Biochemist: A phenylalanine juts from a loop of this bacterial acylphosphatase, beside a helix bearing a tryptophan. How does the 85-residue minibinder meet that site?

Target: MAAIIARRFLISGRVQGVFFRWFAKERADSLSLKGWVCNLPDGKVEVWAEGEEDKIRELRSHLQQGPPEAYVTSVQETEEEPRRIYTNFSISHFYR

Starting binder: SEEKYLKWVAKAMTKAAKEGRDEEMDVDDLTISQLKKLQKYFTKSSDGKVFEKFKKRFIEALKKKEEEEAEARRAAGGDEEEEEQ

Predicted structure:
């Protein structure tokens, strides 16, 4: 019934060094979303999320707020095709 | 506020330790000041055993950050010996 979609989020602001990746994982896990989050070399955070559209929309709202001490200036969302290879939502320590 | 943030971090650490996911948390996101405040917080609370799971990683992170600061001072003409190990 519910279709699986994929979205890529590029998050700008003061978003590294504030436990953003852990925050994103906790939220994605609670929403049963799959994918990953990583810190980028330019100071941004990147998220790949697959799952139900309404759950991804909820995740986007959480990413816009961020954890305490984060200051999110933008969340750039890109439509992607689900890869259907992820079994969980993980924190990646490398840009790739 | 920083106090609200550190309280949130402490709750996250406690939950992660109970769930066996404490290794997924990256303490390098915390500054020297924040690490010391969290250490003080857990020492004064009944959650000291949770902090013991993170203590070794906290001490190593503090030592690394302090050594990096000492190296930066030496490169700028500091008075202290650079420790090369």
């Amino acid at each position: 019934m519910a279709a699986i979609i994929a979205r890529r989020f590029l998050i700008s602001g003061r978003v590294q060094g504030v436990f953003f990746r852990w925050f994103a994982k906790e939220r994605a896990d609670s929403l049963s979303l799959k994918g990953w989050v990583c810190n980028l070399p330019d100071g941004k955070v990147e998220v790949w999320a697959e799952g139900e559209e309404d759950k991804i929309r909820e995740l986007r709202s959480h990413l816009q707020q961020g954890p305490p001490e984060a200051y999110v200036t933008s969340v750039q969302e890109t439509e992607e095709e689900p890869r259907r290879i992820y079994t969980n939502f993980s924190i990646s320590h490398f840009y790739r | 506020s920083e106090e609200k943030y550190l309280k949130w971090v402490a709750k996250a650490m406690t939950k992660a330790a109970k769930e066996g996911r404490d290794e997924e948390m990256d303490v390098d996101d915390l500054t020297i000041s924040q690490l010391k405040k969290l250490q003080k917080y857990f020492t004064k609370s009944s959650d000291g055993k949770v902090f013991e799971k993170f203590k070794k990683r906290f001490i190593e992170a503090l030592k690394k950050k302090e050594e990096e600061e000492a190296e930066a001072r030496r490169a700028a003409g500091g008075d202290e010996e650079e420790e090369e190990q």

Structural biologist: All structures and binding effects here are computed, not measured. Binder W8, in helix 1, and loop residues M25, D29 and L30 surround that phenylalanine, target F19. Each trial is compared with the reference, the best design so far, initially this one.

Biochemist: What comes of S1→A + W8→F + D29→S?

Structural biologist: The modelled interface deteriorates, with no reliable placement of the binder. W8 covers target F19, F23, P67 and P68, while D29 pairs with target R21. Shrinking either could cost contact, but their effects aren't separated.

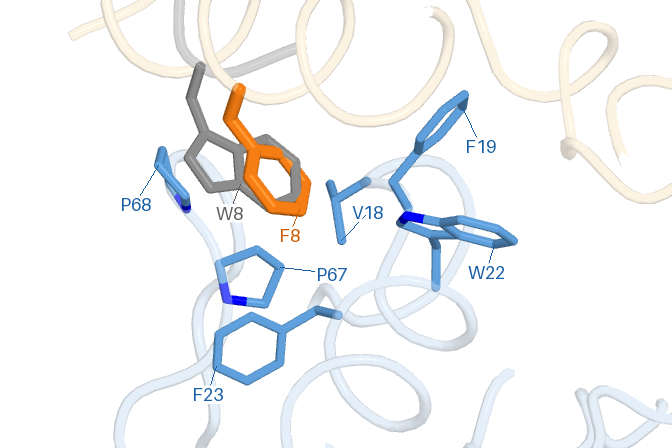
W8→F near target F19, F23, P67 and P68, with the old side chain gray, the new orange and target residues blue. Dashes in these pictures mark polar contacts in a single prediction; only those that persist from model to model count as bonds in the text.

Biochemist: And S1→A + A16→F + D29→Y?

Structural biologist: That is predicted to be damaging, and the pose is uncertain. A16, in helix 1, lies against target W22, so a ring might crowd it. Tyrosine also removes the charge at binder position 29.

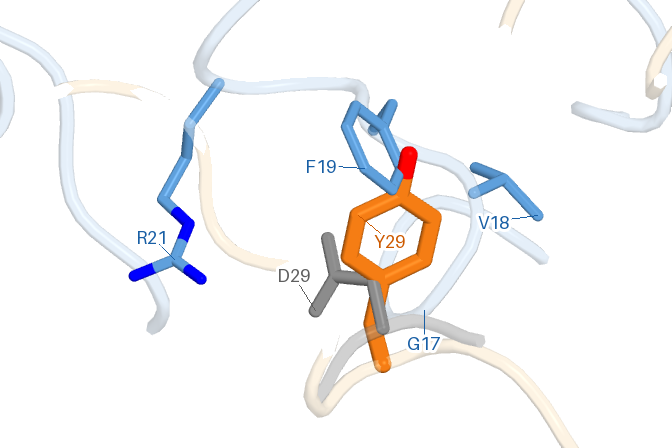
D29→Y laid onto the earlier pose, with target G17, V18, F19 and R21.

Biochemist: What about Y5→R, in helix 1?

Structural biologist: The modelled interface deteriorates. Y5 rests on target V18, P68 and E69. Arginine yields no dependable pose despite the nearby acid, suggesting that a flat ring suits this patch better.

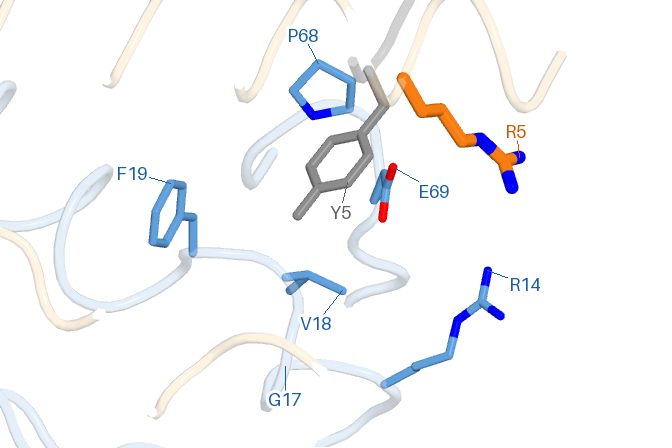
Y5→R beside target V18, P68 and E69.

Biochemist: How does S1→E + Y5→E + D29→E fare?

Structural biologist: It is predicted to be damaging, leaving the new contacts unclear. Losing the binder's Y5 ring or lengthening its loop acid could each contribute.

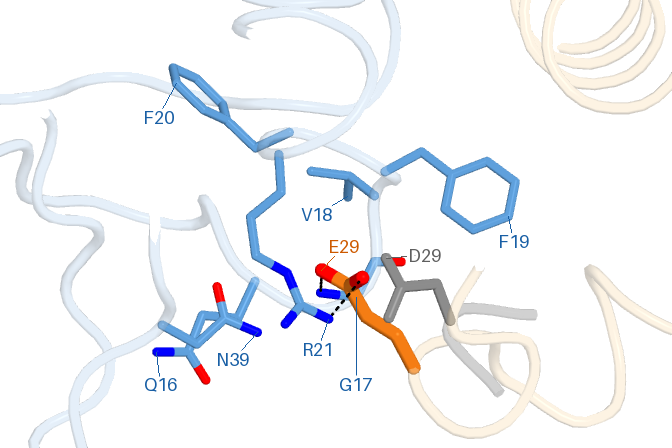
D29→E with target G17, V18, F19 and R21.

Biochemist: And Y5→F + R21→I + L30→Y?

Structural biologist: The modelled interface deteriorates and no clear pose emerges. In the reference, the binder's own R21, in a loop, grazes target W22, K25, E26 and D29, and binder L30 meets target F19. Lost charge or added bulk might be responsible.

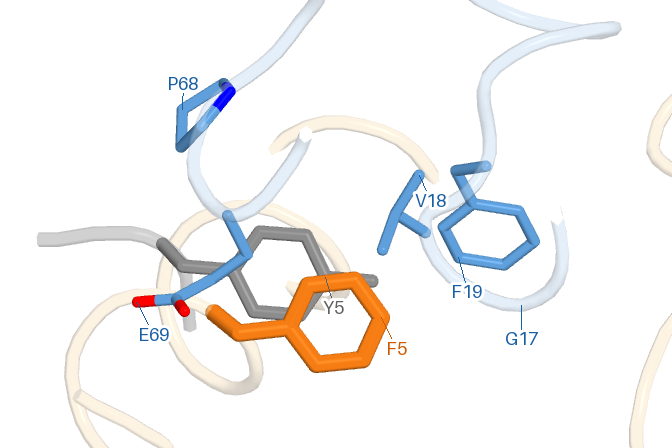
Y5→F near target V18, F19, P68 and E69.

Biochemist: What does D29→Q do alone?

Structural biologist: It is predicted to be damaging. The aspartate touches target G17 and F19, hydrogen-bonds to the F19 backbone and forms a salt bridge with target R21. Glutamine, longer and neutral, gives no trustworthy pose and probably cannot fill both polar roles.

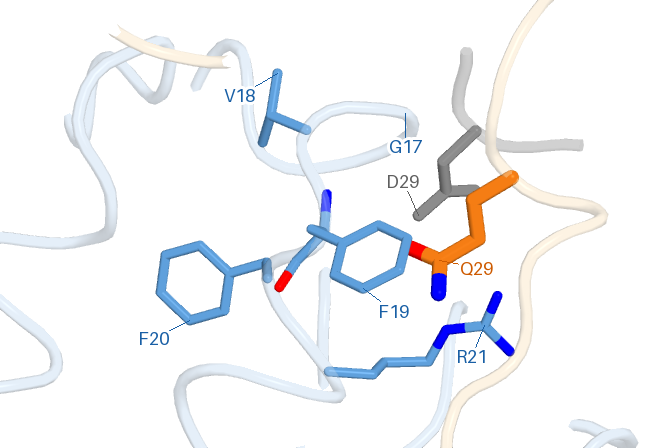
D29→Q beside target G17, F19 and R21.

Biochemist: What about Y5→F + M25→I + L30→A?

Structural biologist: The set is predicted to be tolerated, without displacing the reference. F5 trades target P68 for F19, I25 keeps target W22 but leaves F19, and A30 still reaches F19. Binder D29 gains hydrogen bonds to the target's G17 and V18 backbone, while binder K15 loses its salt bridge to target E26. Such gains and losses may cancel.

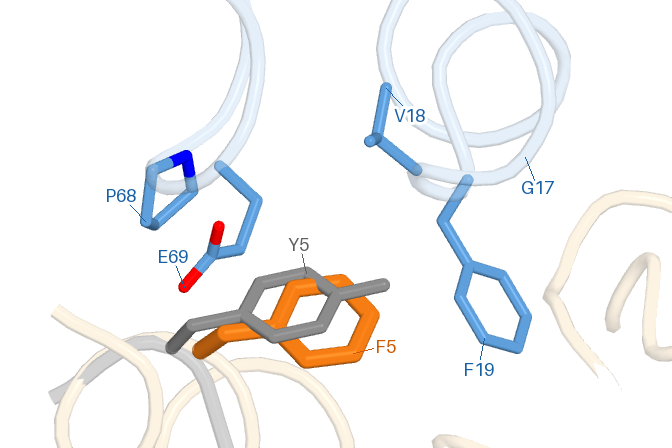
Y5→F among target V18, F19, P68 and E69.

Biochemist: And S1→A by itself?

Structural biologist: The modelled interface is essentially unchanged, so the reference stands. Either residue at the binder's tip only brushes target E69, suggesting that this edit's partners caused the earlier setbacks.

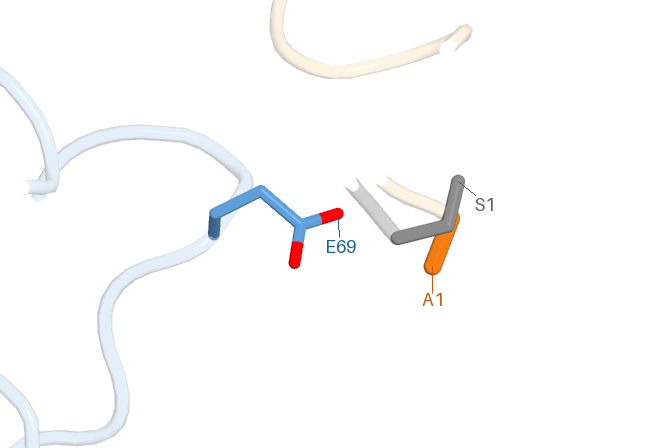
S1→A near target E69, with the old binder laid onto the new pose.

Biochemist: What follows from Y5→F + T43→K + K56→P?

Structural biologist: They are predicted to be tolerated, but aren't kept. F5 retains the tyrosine's partners and adds target F19, so the hydroxyl looks dispensable. Binder positions 43, in a loop, and 56, in helix 3, make no lasting target contact before or after.

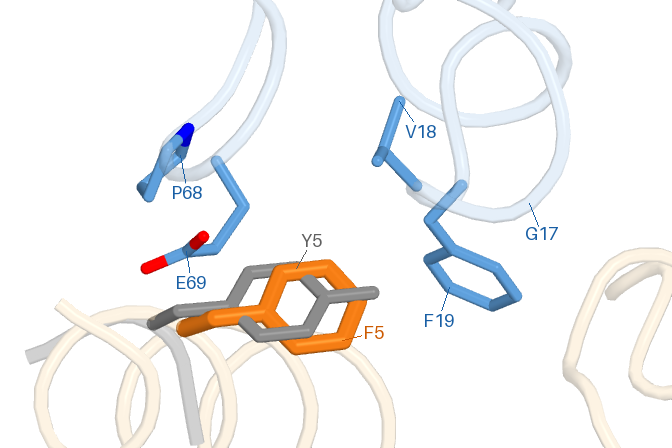
Y5→F with target V18, F19, P68 and E69.

Biochemist: And E2→A, early in helix 1?

Structural biologist: The modelled interface deteriorates, and the binder's placement becomes doubtful. E2 hardly reaches target E69, so the contacts don't explain this.

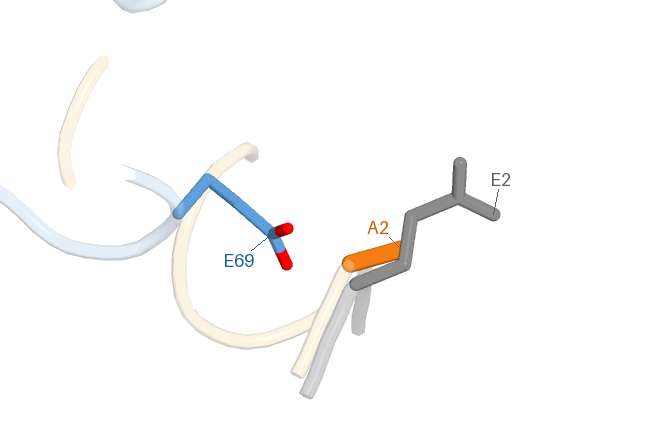
E2→A beside target E69.

Biochemist: How about A16→Y + E24→D + D29→E?

Structural biologist: This combination is predicted to be damaging, with no settled pose. Binder loop residue E24 only skims target W22, K25 and I91 in the reference. Bulk at 16 or extra length at 29 seems a likelier cause, though neither is isolated.

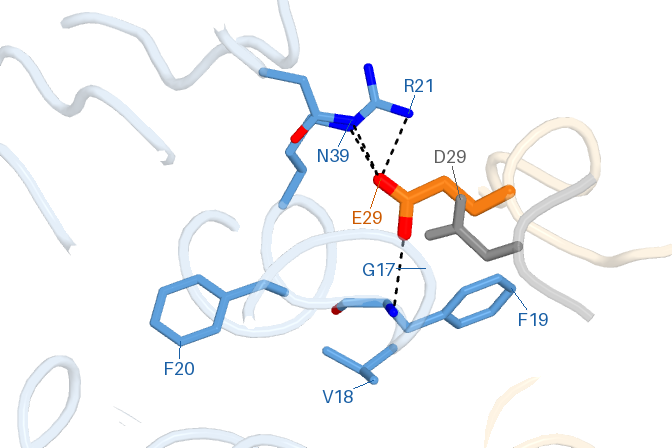
D29→E near target G17, F19 and R21.

Biochemist: What happens with M25→R?

Structural biologist: The modelled interface deteriorates. Methionine lies against the rings of target F19 and W22. The variant can't be placed reliably, perhaps because this greasy spot accommodates charge poorly.

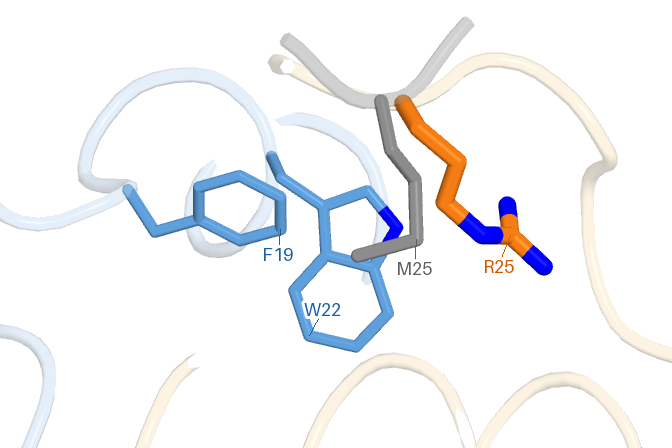
M25→R with target F19 and W22.

Biochemist: And A16→W?

Structural biologist: It is predicted to be damaging. Alanine's methyl group already meets target W22, and tryptophan gives no convincing pose. Crowding would fit all three aromatic replacements tried here.

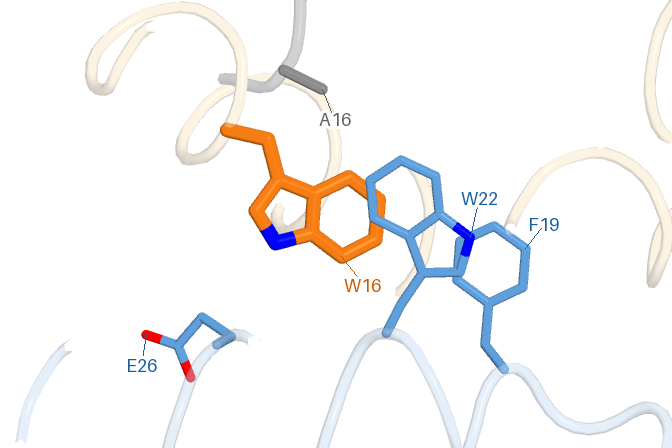
A16→W beside target F19, W22 and E26.

Biochemist: What of K15→I + M25→F + D29→G?

Structural biologist: The modelled interface deteriorates, its geometry unresolved. The edits remove the partners of target E26 and R21 and put a rigid ring where flexible methionine sat. Any of these could matter.

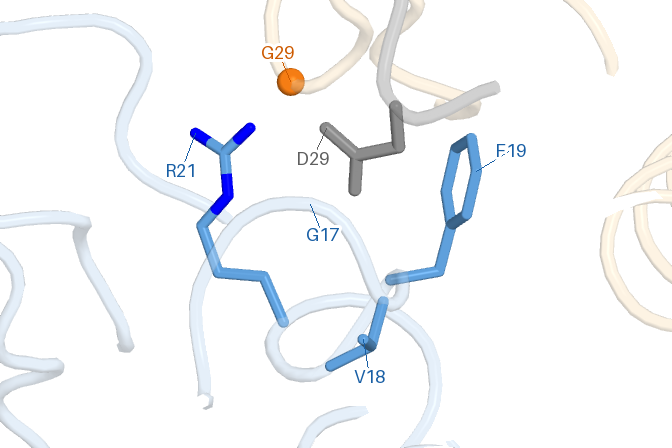
D29→G near target G17, V18, F19 and R21.

Biochemist: And D29→K?

Structural biologist: Reversing that charge is predicted to be damaging. No firm pose results, but lysine would presumably repel target R21, and its side chain cannot accept a backbone hydrogen bond.

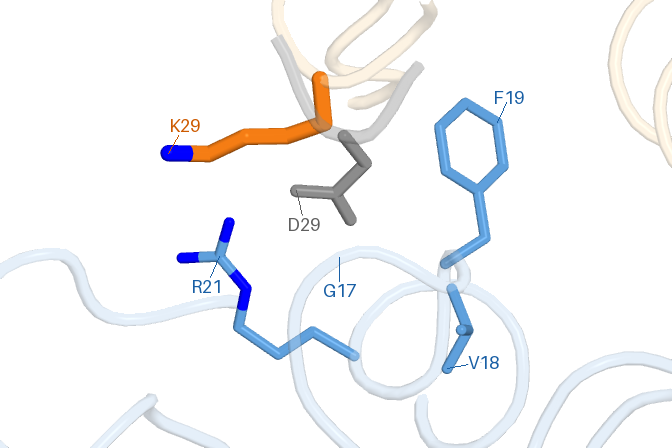
D29→K with target G17, V18, F19 and R21.

Biochemist: How does M25→L compare?

Structural biologist: The modelled interface holds about level, and the reference stays. Leucine, also hydrophobic, keeps contact with target F19 and W22, although binder D29 loses its hydrogen bond to the F19 backbone.

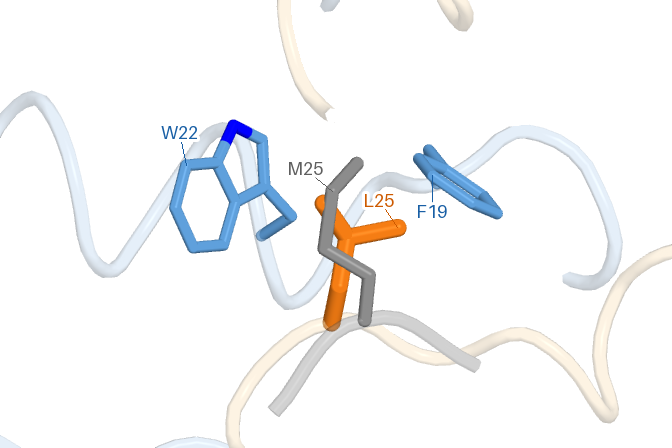
M25→L beside target F19 and W22.

Biochemist: And D26→P, in the same loop?

Structural biologist: The modelled interface improves greatly, and this becomes the reference. D26 formed a salt bridge with target R21; proline instead nestles against target F19, R21, W22 and I91, while binder D28 takes up the bridge. The gain plausibly comes from adding nonpolar contact while preserving a charge pair. Proline may also stiffen the loop.

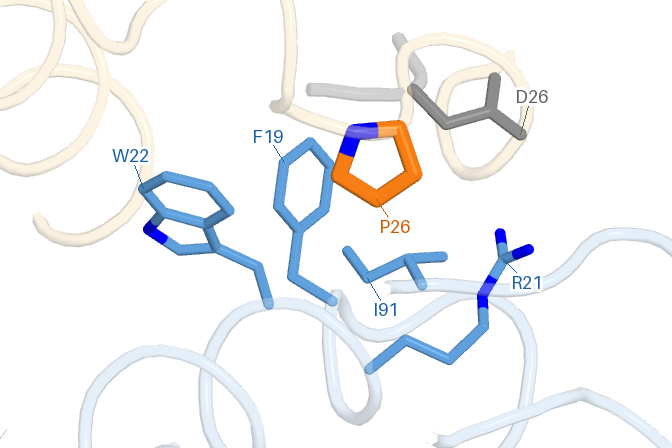
D26→P among target F19, R21, W22 and I91.

Biochemist: With P26 in place, what does A12→Q + Q34→K + I59→L do?

Structural biologist: It is predicted to be advantageous, and all three edits join the reference. A12, in helix 1, scarcely reached target W22; the longer glutamine lies against it and forms a hydrogen bond, though binder P26 loses contact with target F19. Positions 34 and 59, in binder helices 2 and 3, have no persistent target contact either way. Q12 is thus the likeliest contributor, but isn't tested alone.

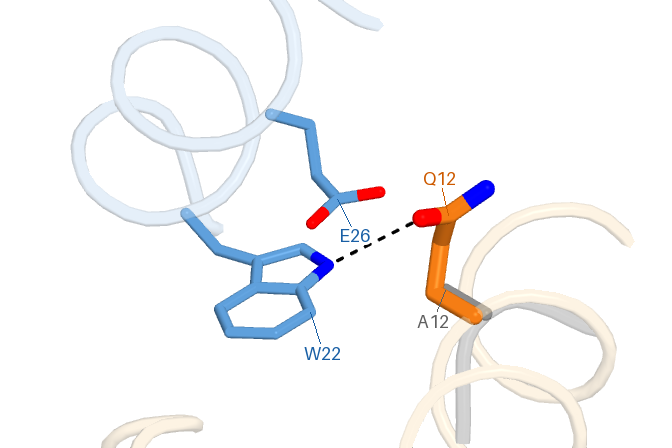
A12→Q with target W22 and E26.

Biochemist: And K4→R + M25→L + D29→E?

Structural biologist: The modelled interface deteriorates sharply, so none is kept. Binder position 4 still only grazes target P68, and L25 retains methionine's partners. E29 keeps the salt bridge to target R21 and hydrogen-bonds to the backbone of target G17, V18 and F19, so the contacts don't account for the drop. Every trial containing E29 fares worse, hinting that its length strains the loop, but it always comes with other edits.

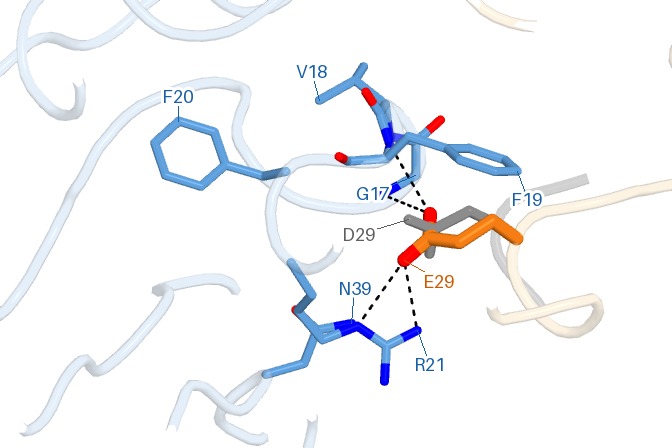
D29→E beside target G17, V18, F19 and R21.

Biochemist: Which design comes out best overall?

Structural biologist: The one carrying D26→P + A12→Q + Q34→K + I59→L. Its modelled interface improves greatly on the start, and its pose is predicted with confidence.

Final binder: SEEKYLKWVAKQMTKAAKEGRDEEMPVDDLTISKLKKLQKYFTKSSDGKVFEKFKKRFLEALKKKEEEEAEARRAAGGDEEEEEQ

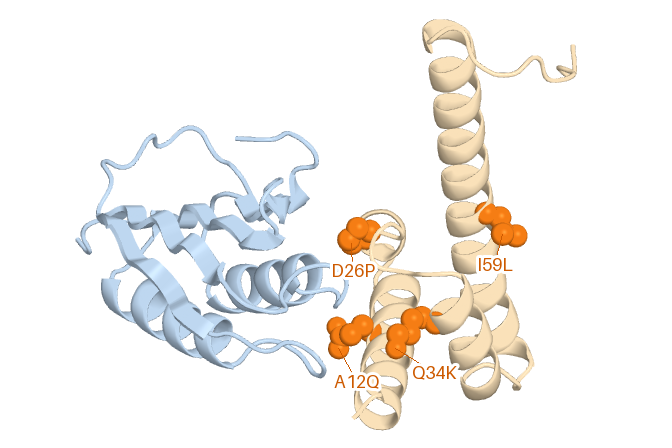
The final complex, with the target pale blue, the binder pale orange and side chains that differ from the start as orange spheres.

Biochemist: So what does this target want from a binder?

Structural biologist: The predictions favor nonpolar cover over target F19 and W22, edged by charge pairs. In binder helix 1, that means an aromatic ring at 5, a small residue at 16, and probably tryptophan at 8 and glutamine at 12. In the loop, they favor methionine or leucine at 25, proline at 26, aspartate at 29 and a modest hydrophobic residue at 30. Around these, binder D28 and D29 pair with target R21, binder K15 and R21 with target E26, and binder E24 with target K25. The predictions argue against charge at binder positions 5 or 25, large rings at 16, alanine at 2 and replacing D29, probably even with glutamate.